A phenylalanine on a helix of the target, a DUF1798 family protein from Bacilli, offers its aromatic ring to several binder side chains at once. The binder is a helical minibinder of 82 residues.

Target sequence: MLVWKQTTKLIEECEQCVARFWQMREEDRTPDFYGEVKPHADEIHMLLTEWQQEANQWIHRHQPKYMHTQQIASVSEAMEQFVVQSFYKETSKKRFLDAIHSTSYTLKNVERLLKEATQDAIEETND

Starting binder: SPEEERLIRELAEVIREFLEAFAEGDRRRMIRLLDRFVRLLRQLSEMGMSEREIIEALKEVLPGINADDAFPMVIYFYARNR

The predicted pose of the binder on its target:
Amino acid sequence: MLVWKQTTKLIEECEQCVARFWQMREEDRTPDFYGEVKPHADEIHMLLTEWQQEANQWIHRHQPKYMHTQQIASVSEAMEQFVVQSFYKETSKKRFLDAIHSTSYTLKNVERLLKEATQDAIEETND
Amino acid sequence: SPEEERLIRELAEVIREFLEAFAEGDRRRMIRLLDRFVRLLRQLSEMGMSEREIIEALKEVLPGINADDAFPMVIYFYARNR
């Protein structure tokens, strides 16, 4: 399922953002915006755009009780921001990590609901 | 030109404030600052300054900030919030 794979990739990016933030601070490094920040931010932006379309379509079709398009939009908005923030040692730690942890929790819930729906569909077909 | 220099100083202050808002994740303040940024850029461009000339002028009034990185980062966020 495409939206499931996309959700897993976004969860991995949350982990990468945390690691990148600490690496930039440990190295006291300023990134090359055109050489490393923009290419990665553009890649994640494209993934988020595609994921949001697929997730919203899935929500429309399945009408899940505990997942809404506003949560999908909030993930996209937060991630667009903290992906760029993760490159910069000047980023304030608490708000940045809180945003990532909150976003990661939402993504993990989405992943679980998608997995359960797939398993339920398989079980119904086998009956 | 004294008018160009005044606008460059104002643009530098906007960039400084944007970086503070960005570091804190203050999205609403970032959006307001992007509106000011674009207006100042348009004024400077209409006076004949190129993007490169603006960046070089900013370096003179933004000590401790790398305008080669900060300027394109602000442009990136403007493009995303259109």

All structures and outcomes here are computed predictions, and none has been confirmed by experiment.

That phenylalanine, target F33, initially meets P72, M73 and Y76 on the binder's fourth helix. Binder residues 22 to 27, around the loop joining the first two helices, form a second patch. Each candidate is made from and compared with the baseline, the best design so far.

## Candidate 1: Y76Q+R80L

Y76Q+R80L is predicted to be very harmful. In the baseline, binder Y76 rests against target F33, K38 and A41 and hydrogen bonds to D42. Binder R80 forms salt bridges with target D42 and E80 and a hydrogen bond with H45. With both replaced, the binder cannot be placed reliably, and the blame cannot be divided.

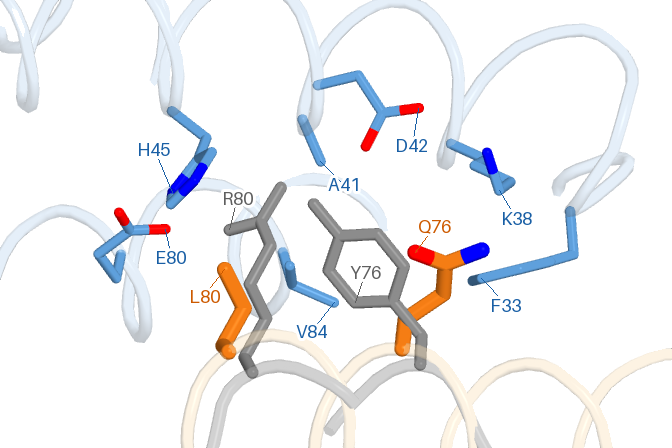
Y76Q+R80L is laid onto the baseline pose, with old side chains gray, new ones orange and target residues, including F33, D42 and E80, blue. The close-ups each come from a single predicted structure, whose polar contacts are dashed; a bond that most other predictions lack is treated as absent in the text.

## Candidate 2: A23L+D69V

The prediction for A23L+D69V is harmful. On the binder's first helix, L23 keeps the backbone hydrogen bond to target S92 and adds contact with E90 and T91. Binder V69 loses the aspartate's hydrogen bond to the target F33 backbone and finds no stable partner. That loss may outweigh the added packing.

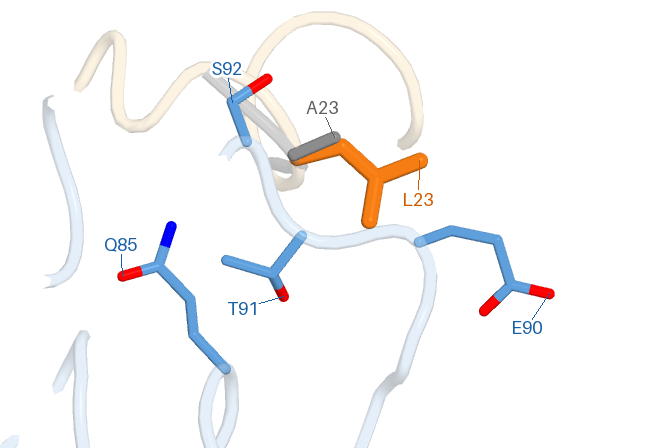
A23L is shown beside target E90, T91 and S92.

## Candidate 3: Y76K

On its own, Y76K is predicted to be severely harmful. Lysine could in principle pair with target D42, yet no dependable binding arrangement emerges. The likely problem is that a flexible, charged chain cannot replace the broad tyrosine ring against target F33, K38 and A41.

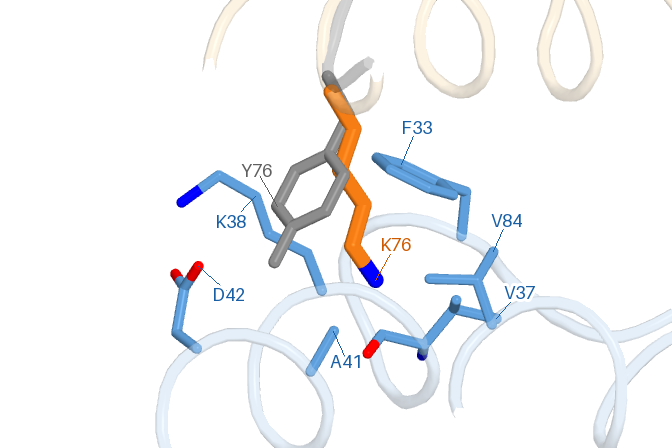
Y76K is laid onto the baseline pose among target F33, K38, A41 and D42.

## Candidate 4: D69N

D69N is predicted to be helpful and enters the baseline. The binder's aspartate hydrogen bonds to the target F33 backbone but sits near another negative charge, target D32. Asparagine instead bonds to the target P31 backbone and to Y88, which it also leans against. A neutral amide of similar size probably relieves the repulsion while still hydrogen bonding. The gain comes despite binder R80 losing its bond to target H45.

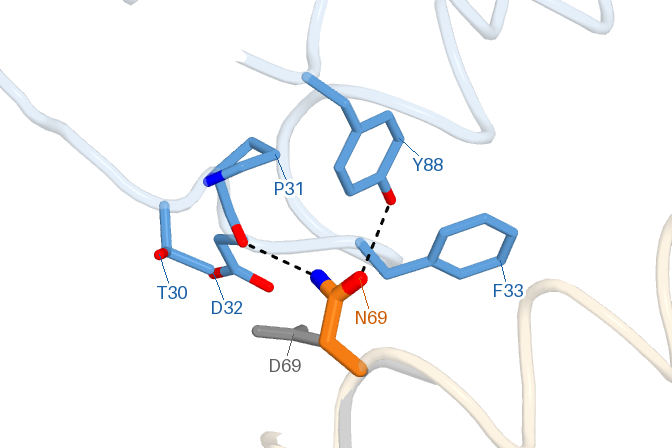
D69N appears with target P31, D32, F33 and Y88.

## Candidate 5: M30Q+N69S

Together, M30Q+N69S is predicted to be harmful. On the binder's second helix, Q30 turns a faint contact with target Q81 into a hydrogen bond, but binder G25 loses its backbone bond to the same residue. Binder S69 only grazes target P31, F33 and Y88, so serine may be too short to make the asparagine's bonds.

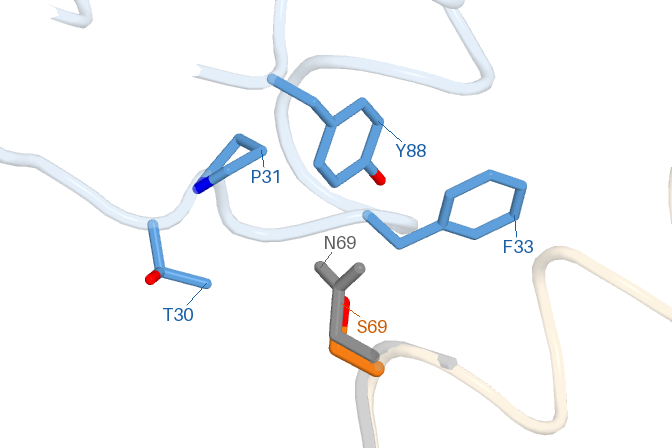
N69S is shown near target P31, F33 and Y88.

## Candidate 6: E53Q

E53Q is predicted to be harmless, with no real gain, and is not kept. This position on the binder's third helix has no lasting target contact with either side chain, which fits the outcome. A new hydrogen bond from binder E24 to target S92 brings no evident benefit.

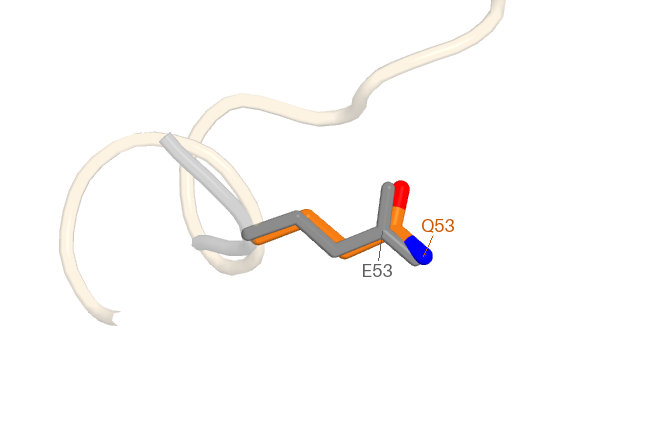
E53Q is shown with no target residue close enough to draw.

## Candidate 7: P72G+M73L

P72G+M73L comes out as helpful in the prediction, and both mutations carry forward. Binder P72 lies against target F33 and Y34, which glycine only brushes. Binder L73 keeps the methionine's contact with target F33 but gives up V84.

Nearby, binder N69 leaves target P31 and Y88 to rest against F33 and bond to its backbone, while binder R80 regains its bond to target H45. Proline is rigid and lacks a backbone NH, so removing it may let the fourth helix settle better, though neither mutation is tested alone.

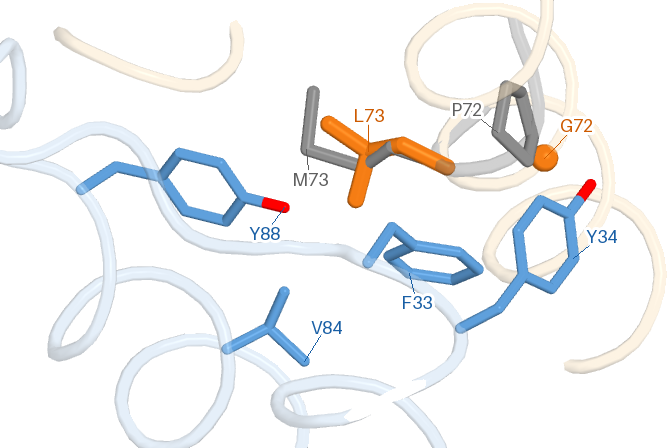
P72G+M73L appears with target F33, Y34, V84 and Y88.

## Candidate 8: M30L+R80A

M30L+R80A is predicted to be harmful. Binder position 30 loses only a marginal contact with target Q81. At binder position 80, alanine gives up the salt bridge to target D42 and both the hydrogen bond and packing with H45, leaving a slight touch on E80. Losing the long, positive arginine beside these acidic residues is the likelier cause.

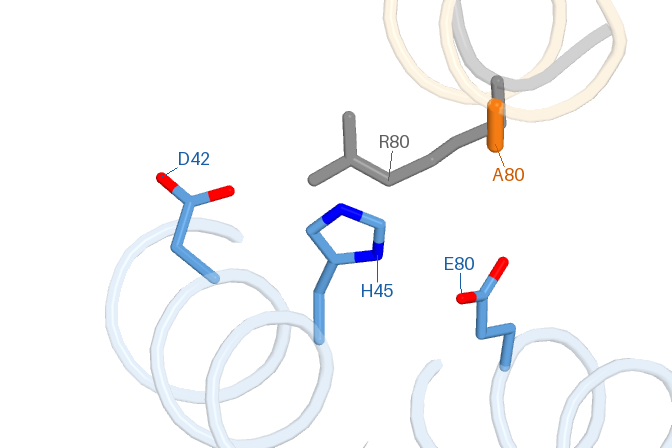
R80A is shown with target D42, H45 and E80.

## Candidate 9: F22M

The modelled effect of F22M is harmless, and the baseline stays as it is. Binder M22 keeps the backbone hydrogen bond to target Q85 and the contact with Y88, but loses the ring's packing against V84 and Q85. A flexible hydrophobic side chain apparently suffices here.

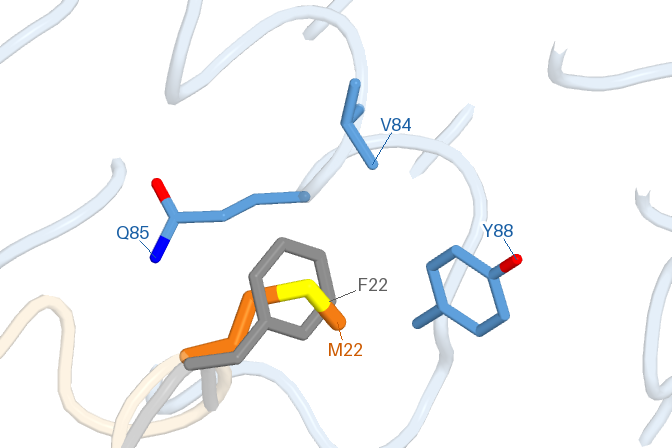
F22M sits beside target V84, Q85 and Y88.

## Candidate 10: R27H+Y76K

R27H+Y76K is predicted to be very harmful. The mutations remove binder R27, which forms a salt bridge with target E77, and the tyrosine, which by now also bonds to the target A41 backbone. The binder's placement becomes uncertain. Y76K alone has this effect on an earlier baseline, so little can be concluded about R27H.

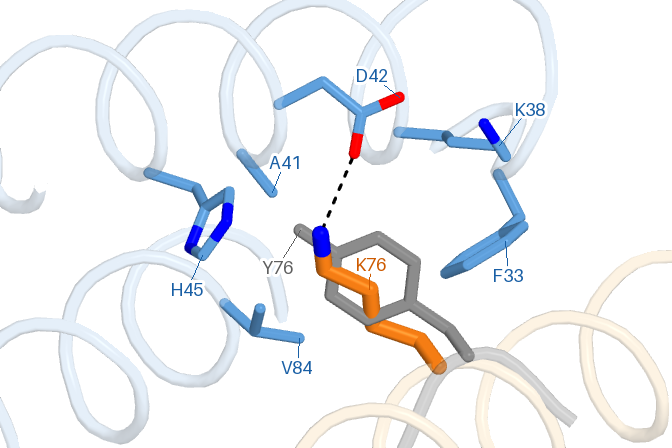
Y76K is shown among target F33, K38, A41 and D42.

## Candidate 11: N69T

For N69T, the predicted effect is strongly harmful. Binder T69 still lies against target F33 but no longer hydrogen bonds to its backbone. This single mutation suggests that polarity is not enough: a hydroxyl on a short, branched side chain seems unable to match the reach and geometry of the amide.

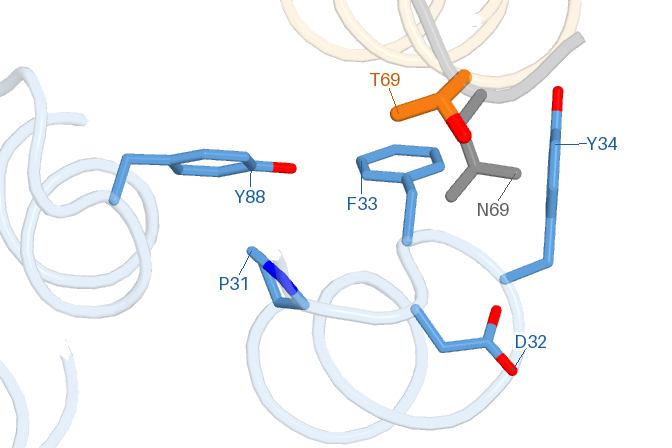
N69T appears near target D32, F33 and Y88.

## Candidate 12: N69M+G72W

N69M+G72W is predicted to be highly harmful. Binder M69 trades its bond and packing with target F33 for contact with Y88. Binder W72 presses against target F33 and Y34, which glycine hardly reaches, while binder L73 loses its hold on F33. The bulky ring may displace its neighbour, but losing the asparagine could explain the outcome by itself.

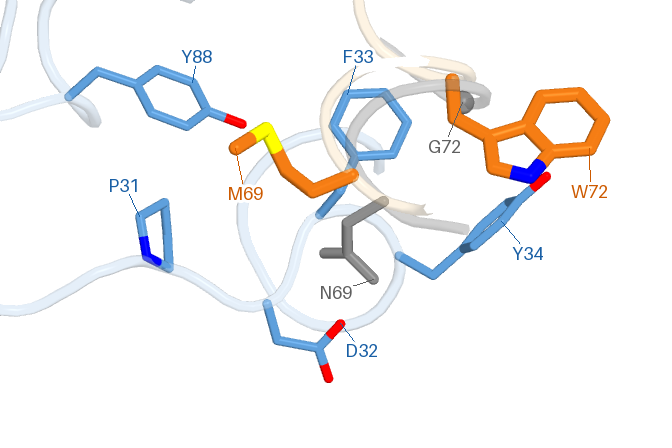
N69M+G72W is shown with target F33, Y34 and Y88.

## Candidate 13: E24A

E24A is harmless in the prediction and is not adopted. Binder residue 24 hydrogen bonds to target R95 through its backbone, which alanine does too. The glutamate's negative charge appears to add little, even near an arginine.

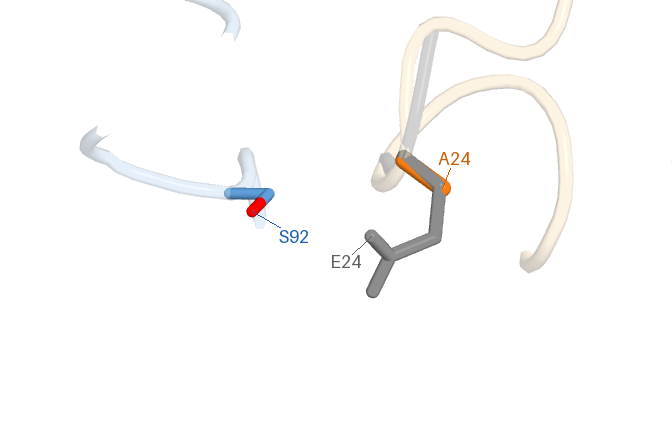
E24A is shown beside target S92.

## Candidate 14: A23G+F77Y

A23G+F77Y is predicted to be very harmful. Binder G23 keeps the backbone bond to target S92 but loses contact with E90, while binder Y77 meets target V84 as phenylalanine does. Elsewhere, binder N69 shifts from target F33 toward T30, P31 and Y88, and binder Y76 loses its bond to the target A41 backbone. Glycine may loosen the first helix, or the added hydroxyl may nudge the fourth, and the pair leaves both possibilities open.

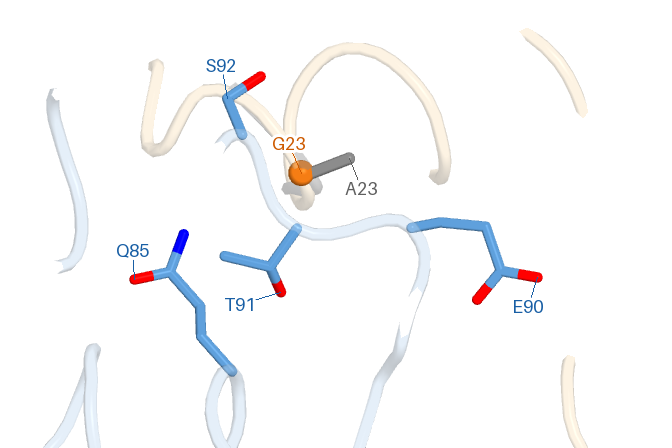
A23G appears with target E90, T91 and S92.

## Candidate 15: N69R

N69R has a severely harmful predicted effect. Binder R69 lies along target D32 and F33, but forms no salt bridge and loses the asparagine's hydrogen bond to the F33 backbone. An opposite charge near target D32 seems a poor substitute for that bond.

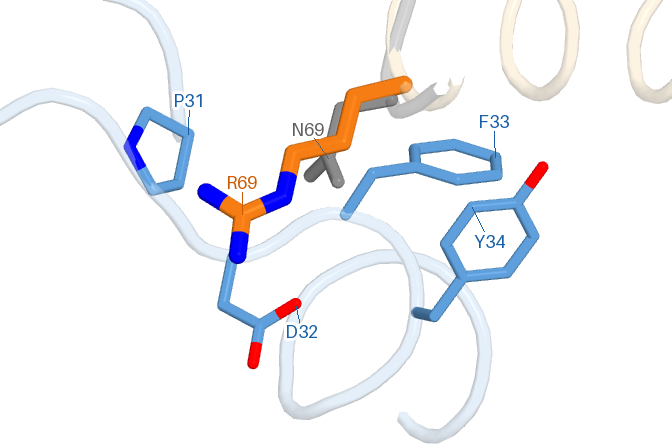
N69R is shown near target P31, D32, F33 and Y34.

## Candidate 16: A23S+D68S

A23S+D68S is predicted to be harmless, leaving the baseline unchanged. Binder S23 loses the alanine's contact with target E90 but retains the bond to S92, and binder S68 retains the bond to target Y34. Both bonds use the binder's backbone, which probably explains the tolerance. Loss of the E90 contact is therefore unlikely to explain candidate 14 by itself.

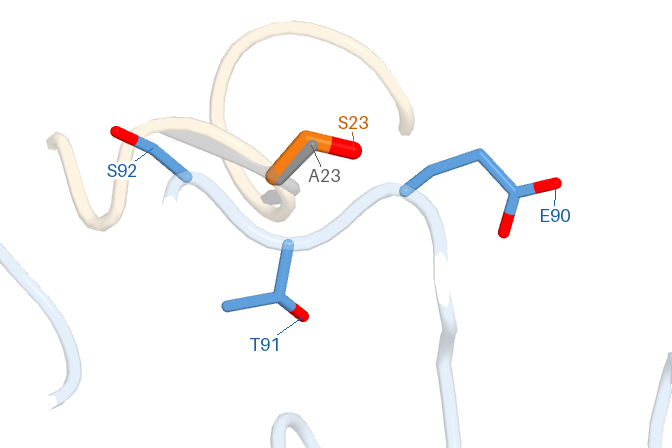
A23S sits beside target E90, T91 and S92.

## Candidate 17: G25S+F77M

G25S+F77M is predicted to be helpful and becomes the baseline. In the binder's loop, G25 only skims target Q81, Q85 and R95, whereas serine hydrogen bonds to Q85 and rests against R95. Binder M77 keeps the phenylalanine's contact with target V84.

Binder M30, L73 and R80 also gain packing against target Q81, Y88 and E80 respectively, while binder F22 loses it against Y88. The serine's bond is a plausible source of the gain, but the flexible methionine may also let the surfaces fit more closely.

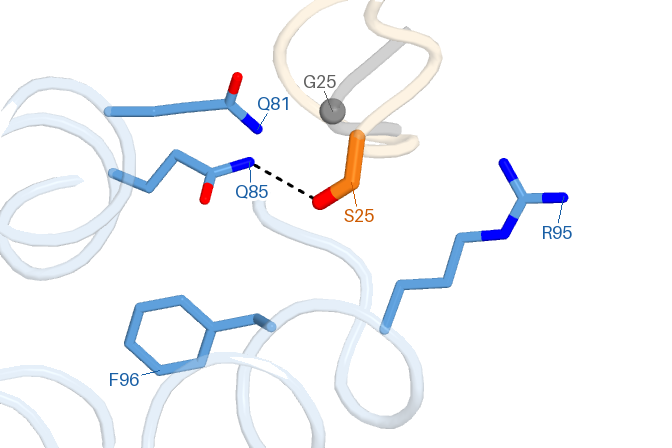
G25S is shown with target Q81, Q85, R95 and F96.

## Candidate 18: E24F+D26T

The prediction finds E24F+D26T harmless but no better, so neither mutation is kept. Binder F24 lies against target S92, which glutamate scarcely reaches, and binder position 26 remains at the fringe of target R95. Binder N69 and N81 gain hydrogen bonds to target D32 and Q81 respectively, while binder M30 loses its packing against Q81. These changes may offset one another.

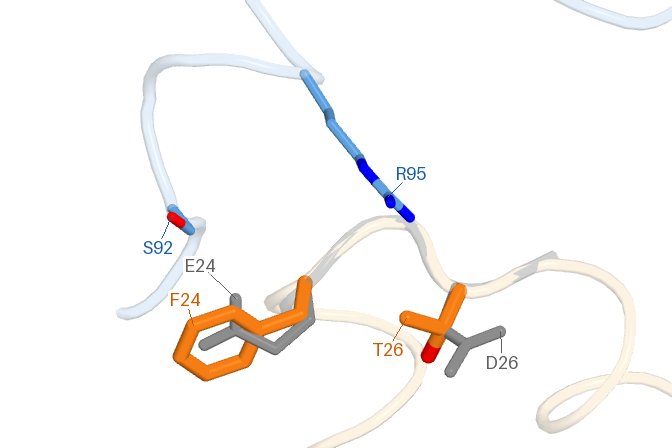
E24F+D26T appears beside target S92 and R95.

## The resulting design

The best design overall is candidate 17, which carries G25S+D69N+P72G+M73L+F77M. Its interface is modelled with confidence and is predicted to be far better than the starting one.

Final binder: SPEEERLIRELAEVIREFLEAFAESDRRRMIRLLDRFVRLLRQLSEMGMSEREIIEALKEVLPGINADNAFGLVIYMYARNR

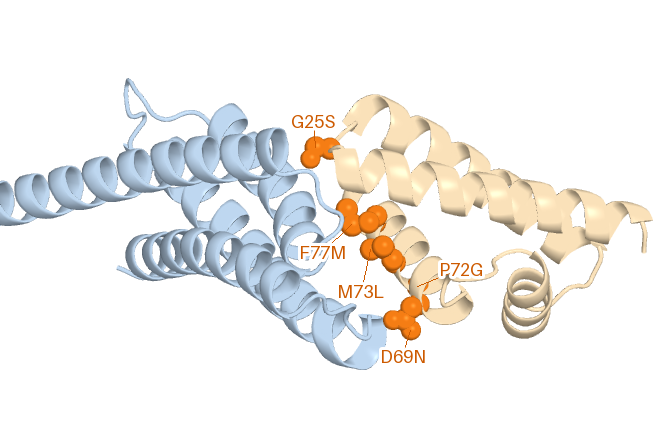
The whole final complex shows the target in pale blue and the binder in pale orange, with side chains that differ from the start as orange spheres.

## What this target wants

The predictions favor a binder helix seated over target F33. Binder position 76 calls for tyrosine, whose ring covers target F33, K38 and A41 while it hydrogen bonds to D42. Binder position 69 prefers asparagine, which bonds to the target backbone without bringing a negative charge near D32. Arginine appears to suit binder position 80, near target D42, H45 and E80, and G72 with L73 is favored, although this evidence comes from paired mutations.

In the second patch, the predictions favor keeping the backbone bonds from binder positions 22 and 23 to target Q85 and S92. Binder position 22 accepts phenylalanine or methionine, 23 accepts alanine or serine, and 24 is permissive. Binder S25 is favored together with M77, which supplies a hydrophobic contact for target V84.

The clearest things to avoid in the binder are lysine at 76 and threonine or arginine at 69. Every pair that removes Y76, R80 or the hydrogen bonding at 69 is also predicted to be harmful, as is A23G+F77Y.